# Reading a Nanobody Interface on a Phage gp10-Family Protein

## The target and its site

The target is an HK97 gp10 family phage protein from Streptomycetaceae, and the sequence may be only one domain of it. The binder is a nanobody, a single antibody domain that usually binds through three loops: CDR1, CDR2 and CDR3. Every structure and every outcome here is computed; nothing has been measured.

Target sequence: MSVVIVGLQELVASFEQAPVRLRVFAAKSVEVTARRVRDEARQRISGHRYLPRYPQSITYDVKPTATGVEAEIGPDKDRPQGPLGNIVEFGTSKNAPLPHLGPALDAAEPDAEHGITIAVQDALL

Starting nanobody: QVQLQESGGGLVQAGGSLRLSCAASGQTFGIDLMGWFRQAPGKEREFVALIRRGGIIKYYADSVQGRFTISRDNAETTVYLQMNSLKPEDTAVYYCAALGRGRPLRPDGVSYWGQGTQVTVSS

Predicted structure:
């Protein structure tokens, strides 16, 4: 499972043709949010005895889209313990959940919405 | 309570595209995630994509990431699933779903289901 933050998915009809200022501010705003979520999620799951390498599997990648920009955030299945992400976050019938990505997203979401709104307004002035 | 109405299913050639819609009505307090699960014949219902209230945060199953895009309207009552680069393996009944915050992304975490819409991808 991957988590995607959609900062500005439907910002403009064509993102590659948008003003440079808008493209730069939108990408930076989404990346700042993604980095905060990654770091917070890593911290929340750090120090767990049976997951010594799992926190570092949590990564992000920012990509432009046709109509905006988004970040993919979550455990990377190609990193040690990364494939455990869904089981760790939500638990199973036999294992209690250890939420980390969900709470990190909850904490970041209000500031991300505000910051993205300001960046878009500033870029369009 | 909450009622979910899907639309947009159908038959499409492999490599093609299809767009599903799900409209929510009723009392939505406590609902945090909306989106889609799917069930192929003889298989368990599985998570496909979910979008959080506010529209900024989305979840995708690995099998559809990069090909499917979930979105919601500004009134946050309708959720859309744009399905591109469809494969025969995507053939299933697609169910709209609504979940509360912190619920597992499994069928037992879903609070409300739609009736389902058939998507068939021919080779």
């Amino acid at each position: 499972m991957s988590v995607v933050i959609v900062g500005l998915q439907e910002l403009v009809a064509s993102f590659e043709q948008a003003p440079v200022r808008l493209r730069v501010f939108a990408a930076k705003s989404v990346e700042v949010t993604a980095r905060r979520v990654r770091d917070e999620a890593r911290q929340r799951i750090s120090g767990h005895r049976y997951l010594p390498r799992y926190p570092q599997s949590i990564t992000y990648d920012v990509k432009p889209t046709a109509t905006g920009v988004e970040a993919e955030i979550g455990p990377d299945k190609d990193r040690p313990q990364g494939p455990l992400g869904n089981i760790v976050e939500f638990g199973t019938s036999k294992n209690a959940p250890l939420p980390h990505l969900g709470p990190a997203l909850d904490a970041a979401e209000p500031d991300a919405e505000h910051g993205i709104t300001i960046a878009v307004q500033d870029a369009l002035l | 309570q909450v009622q979910l109405q899907e639309s947009g299913g159908g038959l499409v050639q492999a490599g093609g595209s299809l767009r599903l819609s799900c409209a929510a009505s009723g009392q939505t307090f406590g609902i945090d995630l909306m989106g889609w699960f799917r069930q192929a014949p003889g298989k368990e219902r599985e998570f496909v994509a979910l979008i959080r209230r506010g529209g900024i945060i989305k979840y995708y199953a690995d099998s559809v990431q990069g090909r499917f895009t979930i979105s919601r309207d500004n009134a946050e009552t309708t959720v859309y699933l744009q399905m591109n680069s469809l494969k025969p393996e995507d053939t299933a009944v697609y169910y709209c779903a609504a979940l509360g915050r912190g619920r597992p992304l499994r069928p037992d975490g879903v609070s409300y289901w739609g009736q389902g819409t058939q998507v068939t991808v021919s080779s």

Residues are numbered sequentially along each chain. The site joins two surfaces. One is a strand near the target's beginning, Ser2 to Leu8. The other is helical, with Phe90, Leu105, Asp106, Glu109 and Glu113. Greasy patches therefore lie beside strong negative charge. The starting nanobody has no pose on the target that can be trusted. It serves as the first template, meaning the best design so far.

## The middle of CDR2

What happens when the template takes Ile56 to Pro and Ile57 to Leu in CDR2, plus Arg101 to Asp in CDR3? This variant is inferior by the score, and the template stays. Neither design has a reliable pose, so no contacts explain the result. Asp101 may be unwelcome near so many target acids, but three mutations arrive together.

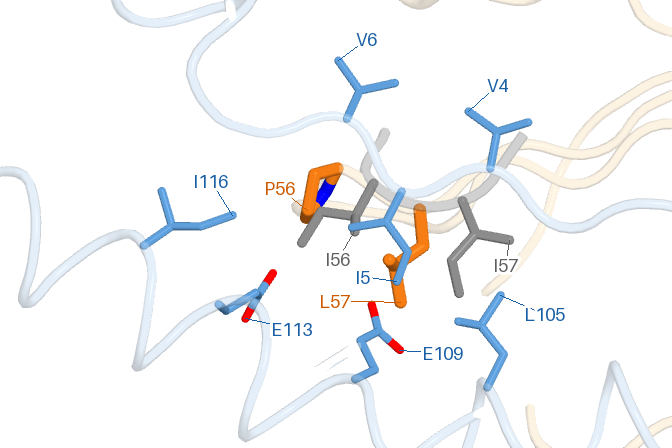
Close-up of Ile56 to Pro and Ile57 to Leu, with the old side chains gray, the new ones orange, and target residues including Ile5, Leu105 and Glu109 blue. These views use one predicted model apiece and draw its polar contacts as dashes; the text follows the consensus of the predictions, so the two can differ.

Does one mutation close by, Tyr59 to His in CDR2, help or hurt? By the score the variant is superior, so His59 is carried forward in a new template. Tyr59 has no dependable contacts for comparison, while His59 lightly grazes the target's Val3, Val4 and Leu105. Such slight contacts don't account for the gain; perhaps the smaller ring simply fits better.

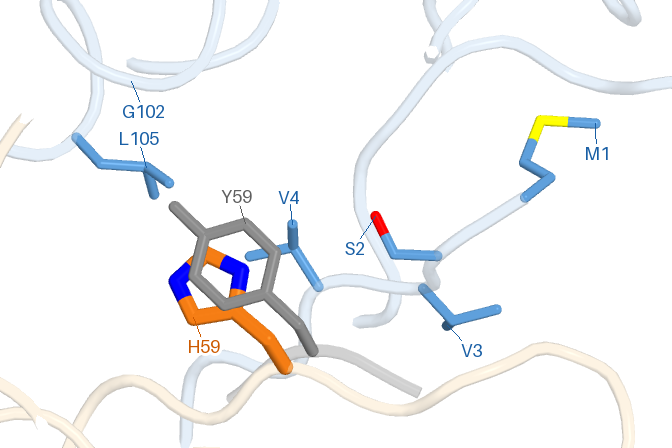
Close-up of Tyr59 to His, with target residues including Val3, Val4 and Leu105.

## CDR2 and CDR3 against the helices

Can three gentle swaps pass unnoticed: Ile57 to Val in CDR2, with Arg101 to Lys and Leu105 to Ile in CDR3? They can't: the variant is far inferior by the score, and the template stays. In the template, Ile57 packs against the target's Leu105 and Glu109, Arg101 forms salt bridges with Asp106 and Glu109, and the binder's Leu105 rests on Phe90. The variant has no trustworthy pose. Charge and greasiness barely change, so altered size or shape may be to blame, at a position that can't be singled out.

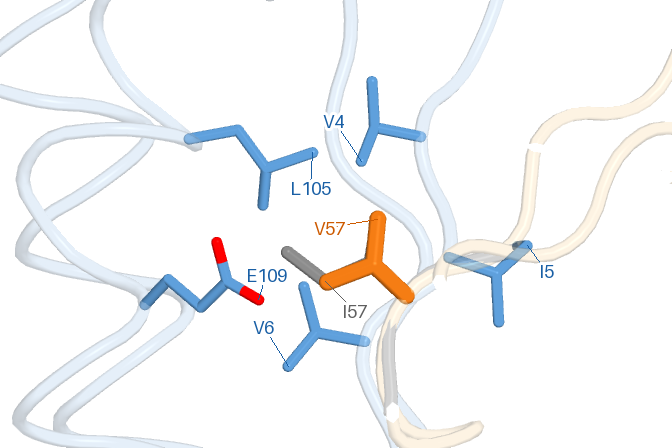
Close-up of Ile57 to Val, with target residues including Leu105 and Glu109.

How does the template take Arg52 to Ile and Gly55 to Asp in CDR2, together with Arg106 to Ile in CDR3? Badly: it remains the template, and the variant is far inferior by the score. Arg52 packs on the target's Leu105 and forms salt bridges with Asp106 and Glu109. Gly55 just grazes Gln9, and Arg106's side chain hydrogen-bonds to the backbone of Phe90. None of this survives in a reliable pose, probably in part because isoleucine can't answer two acids with charge.

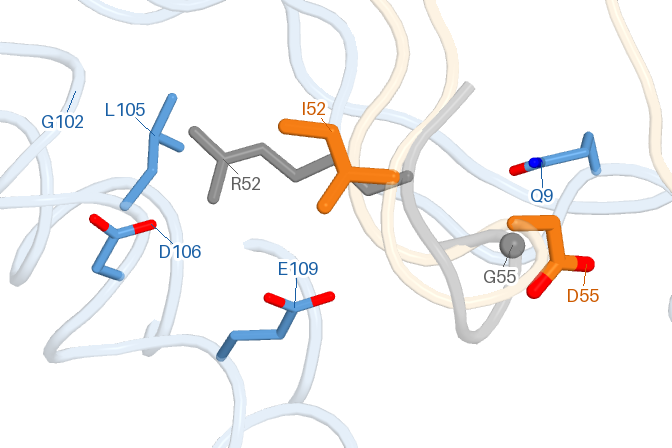
Close-up of Arg52 to Ile and Gly55 to Asp, laid onto the earlier design's pose, with target residues including Gln9, Asp106 and Glu109.

What if Ile57 becomes Met and Lys58 becomes Glu in CDR2, while Pro104 becomes Phe in CDR3? By the score this variant, too, is far inferior, and the template is unchanged. Ile57 covers the target's Leu105 and Glu109, Lys58 pairs backbone to backbone with Ile5 and packs on Gln9, and Pro104 sits against Phe90. The variant offers no dependable contacts in their place. Reversing the charge at position 58 may hurt beside an acidic target, though the mutations can't be separated.

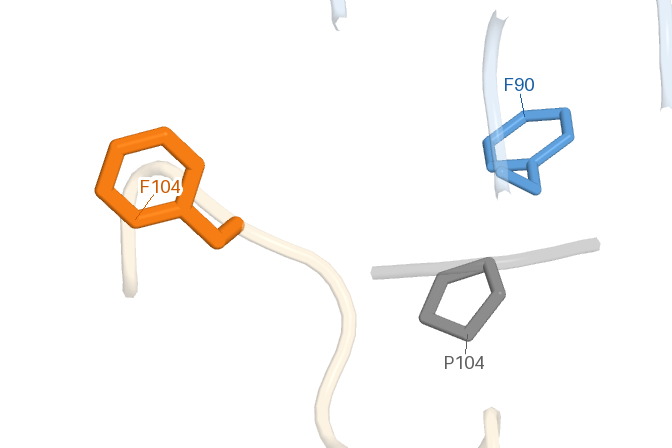
Close-up of Pro104 to Phe, laid onto the earlier design's pose, with the target's Phe90.

Would CDR2 tolerate Arg53 to Lys, Ile56 to Thr and Ile57 to Val at once? The score puts the variant far inferior, so the template holds. There, Arg53 lightly meets the target's Glu109 and Glu113. Ile56 shares a backbone pairing with Gly7 and packs on Glu113 and Ile116, and Ile57 keeps its place on Leu105 and Glu109. The variant's pose is too uncertain to read. Threonine is more polar than isoleucine, which may suit Ile116 less well.

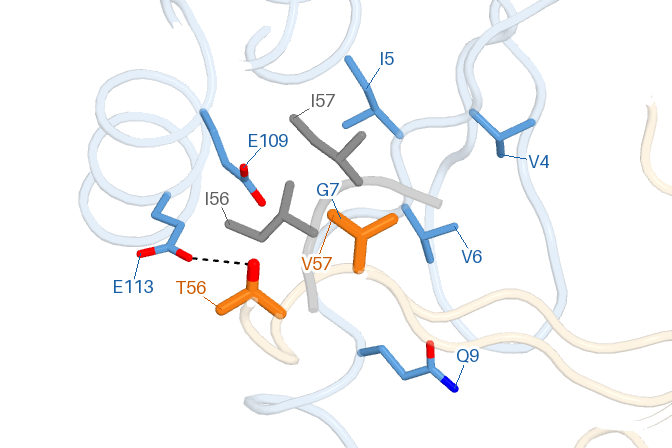
Close-up of Ile56 to Thr and Ile57 to Val, with target residues including Gly7, Glu109 and Glu113.

And if Arg53 turns to Tyr and Ile56 to Lys in CDR2, with Arg101 to Lys in CDR3? Far inferior by the score, this variant also leaves the template in place. At stake are Arg53's light touch on Glu109 and Glu113, Ile56's packing on Glu113 and Ile116 and its pairing with Gly7, and Arg101's salt bridges to Asp106 and Glu109. No confident arrangement replaces them. Tyr53 gives up a positive charge near two glutamates, a possible part of the cost.

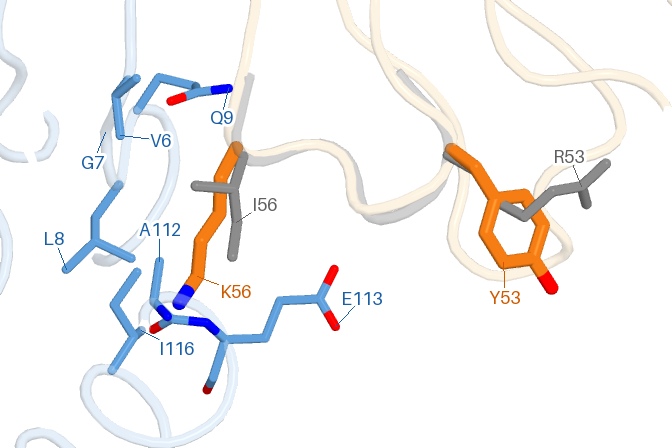
Close-up of Ile56 to Lys and Arg53 to Tyr, laid onto the earlier design's pose, with target residues including Gly7, Glu113 and Ile116.

What becomes of Arg52 to Thr in CDR2 combined with Arg103 to Ala and Leu105 to Arg in CDR3? The template survives again, as the variant is far inferior by the score. Arg52 holds its salt bridges to Asp106 and Glu109, Arg103 only brushes Phe90, and the binder's Leu105 packs on that same Phe90. The variant has no pose to trust. Threonine carries no charge to offer the two acids, a likely contributor.

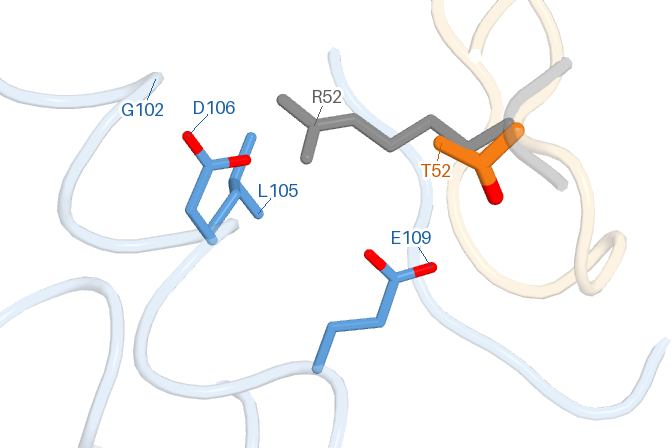
Close-up of Arg52 to Thr, laid onto the earlier design's pose, with target residues including Leu105, Asp106 and Glu109.

## Around Asp106 and Phe90

Now consider Leu33 to Arg in CDR1, with Arg101 to Lys and Leu105 to Pro in CDR3: better or worse? The variant is superior by the score, and all three mutations enter the template. Leu33 has no steady contact, whereas Arg33 forms a salt bridge with Asp106. Lys101 loses Arg101's contacts, Pro105 still packs on Phe90, and Arg106 drops its hydrogen bond to Phe90's backbone. Arg33's new charge pairing may offset what position 101 gives up.

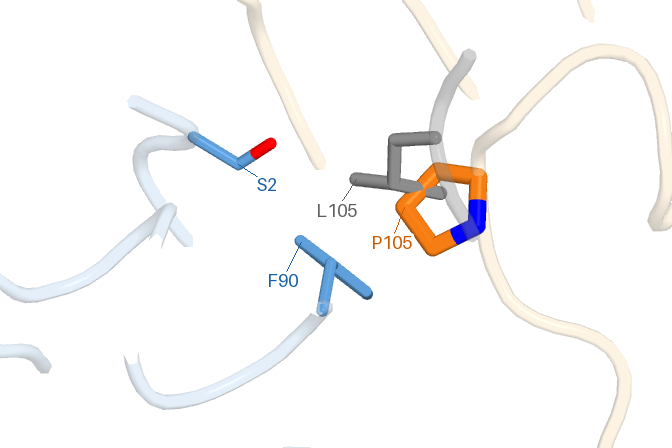
Close-up of Leu105 to Pro, with the target's Ser2 and Phe90.

Do Gly54 to Ser in CDR2 and Arg106 to Lys and Pro107 to Ala in CDR3 add anything? By the score they make a superior variant, and all three are carried forward. Gly54 merely skims Glu113; Ser54 hydrogen-bonds to Glu109 and packs on it. Arg52 gains packing on Glu109 as well. Lys106 stays against Phe90 as Arg106 does, and position 107 has no steady contact before or after. Serine's polar side chain plausibly helps, though it isn't tested alone.

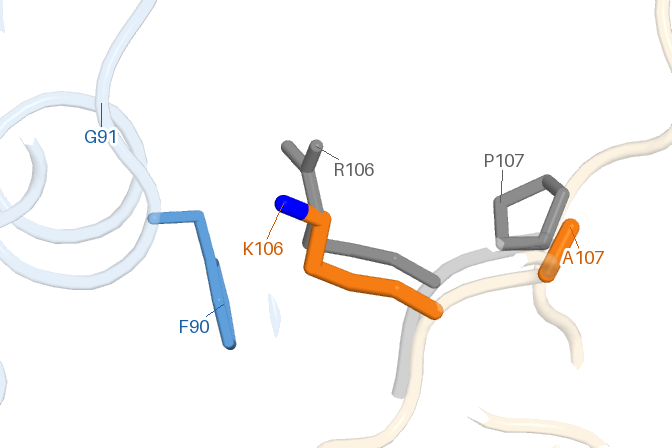
Close-up of Arg106 to Lys and Pro107 to Ala, with the target's Phe90 and Gly91.

Can Arg52 to His and Lys58 to Val in CDR2 be paired with Lys106 to Tyr in CDR3? The variant is far inferior by the score, and the template stands. It relies on Arg52 for salt bridges to Asp106 and Glu109, on Lys58 for the backbone pairing with Ile5 and packing on Gln9, and on Lys106 for packing on Phe90. None can be read with confidence in the variant. Histidine is a weaker, less dependable positive charge than arginine, which may matter here.

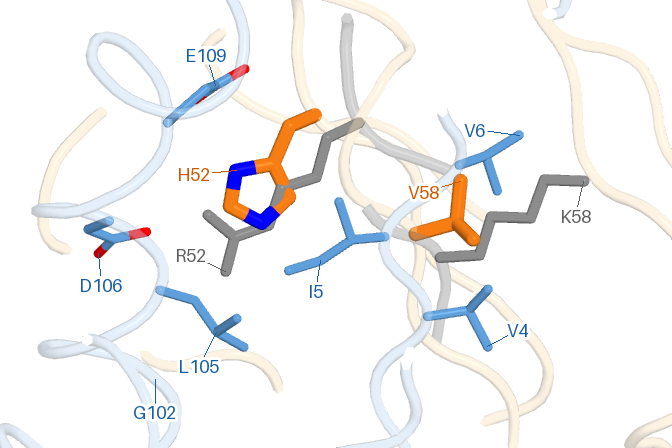
Close-up of Arg52 to His and Lys58 to Val, with target residues including Ile5, Asp106 and Glu109.

What does Arg103 to Ala in CDR3 do on its own? The variant is level with the template by the score, so the template keeps Arg103. Neither side chain makes steady contact with the target, which fits the lack of change.

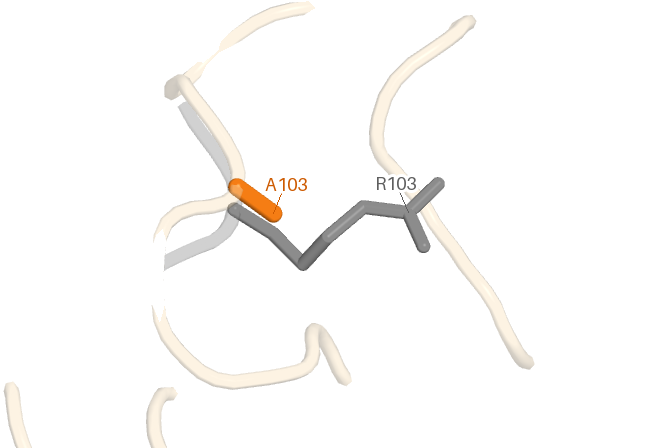
Close-up of Arg103 to Ala, with no target residue close enough to be drawn.

## The two ends of CDR2

Suppose that alanine returns alongside Gly30 to Ser in CDR1 and Lys58 to Tyr in CDR2. Is the trio an improvement? It is superior by the score, and all three mutations join the template. Tyr58 keeps the backbone pairing with Ile5, packs on Ile5, Gly7, Gln9 and Glu70, and hydrogen-bonds to Glu70. Elsewhere, Phe47 now packs on Ser2, Gln65 hydrogen-bonds to Glu72, and Ile70's backbone hydrogen-bonds to Gln9. Positions 30 and 103 have no steady contact. Tyr58, both aromatic and polar, is the likeliest source of the gain, though Ser30 comes with it.

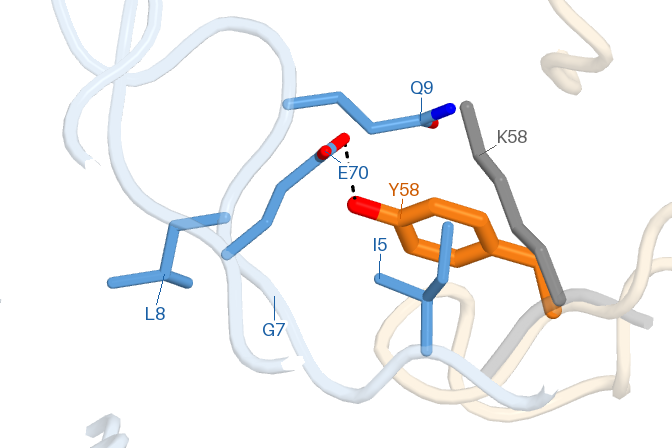
Close-up of Lys58 to Tyr, with target residues including Ile5, Gln9 and Glu70.

Is there room to trim CDR2 with Ile56 to Val, Ile57 to Ser and Tyr58 to Asn? The variant proves far inferior by the score, and the template remains. Ile56 pairs with Gly7 and packs on Ala112 and Glu113, Ile57 covers the target's Leu105 and Glu109, and Tyr58 spans Ile5 to Glu70. The variant has no reliable pose. The loss of greasy and aromatic surface is a reasonable suspect, shared among three positions.

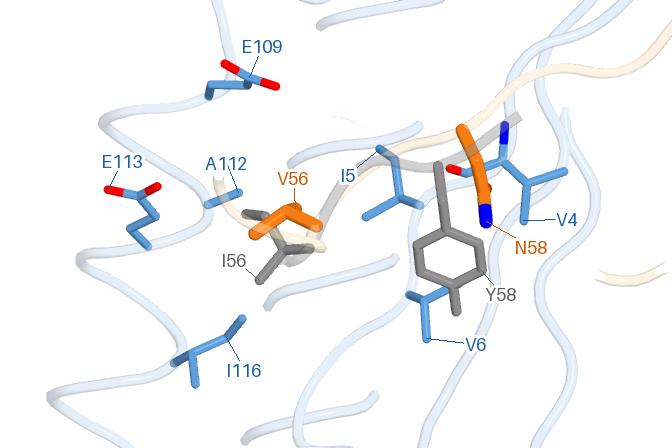
Close-up of Tyr58 to Asn and Ile56 to Val, with target residues including Ile5, Ala112 and Glu113.

Finally, what does Arg52 to Leu do by itself in CDR2? The variant is far inferior by the score, so the template is kept. Arg52 forms salt bridges with Asp106 and Glu109 and packs on Glu109, while Leu52 has no trustworthy pose. Leucine is bulky but uncharged, so charge seems to be what this position needs.

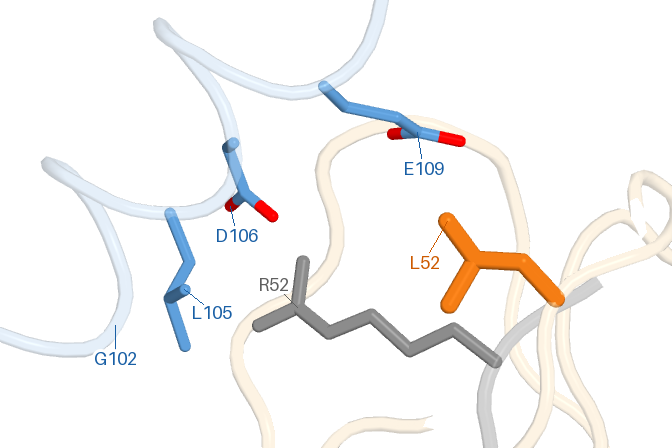
Close-up of Arg52 to Leu, with target residues including Leu105, Asp106 and Glu109.

The best design overall is therefore the variant that brought in Ser30, Tyr58 and Ala103. It is far superior to the starting nanobody by the score, and its modelled interface is confident.

Final design: QVQLQESGGGLVQAGGSLRLSCAASGQTFSIDRMGWFRQAPGKEREFVALIRRSGIIYHYADSVQGRFTISRDNAETTVYLQMNSLKPEDTAVYYCAALGKGAPPKADGVSYWGQGTQVTVSS

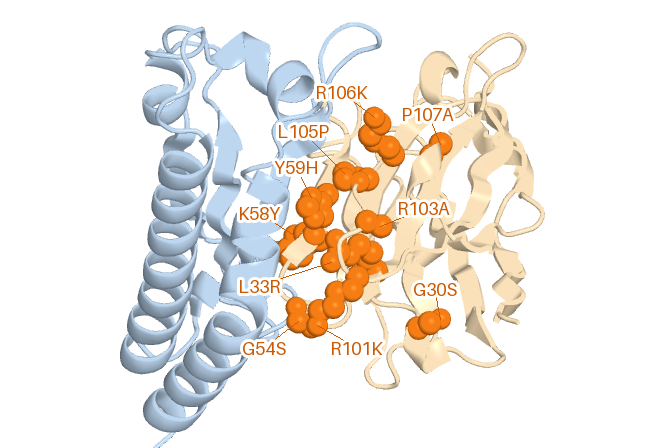
The whole final complex, with the target pale blue, the binder pale orange, and the side chains that differ from the start shown as orange spheres.

## What this target wants from a binder

The predictions favor positive charge facing Asp106 and Glu109. Arg52 is the clearest case: Ile, Thr, His and Leu all fail there, and Leu fails alone. Arg33 adds a salt bridge to Asp106, and Ser54 offers Glu109 a polar partner, though both arrived in company. Lys101 appears in losing and winning variants alike, so it can't be judged alone.

Along the strand, the predictions favor greasy side chains at 56 and 57 and tyrosine at 58, with His59 beside them. Every replacement tried at 56 and 57 lost, always in combination. Framework residues Tyr60 and Asp62 extend the contact to Val3 and Met1, and Asp62 also forms a salt bridge with the target's Lys77.

Against Phe90, the final design uses Pro104, Pro105 and Lys106. Position 103 appears free to vary, at least to alanine.

What to avoid is chiefly an uncharged residue at 52. More tentatively, the predictions disfavor acids at 55, 58 and 101, and polar replacements for the two isoleucines. The binder's Asp32 still sits near Glu109, like charge facing like, and no variant tests a change there.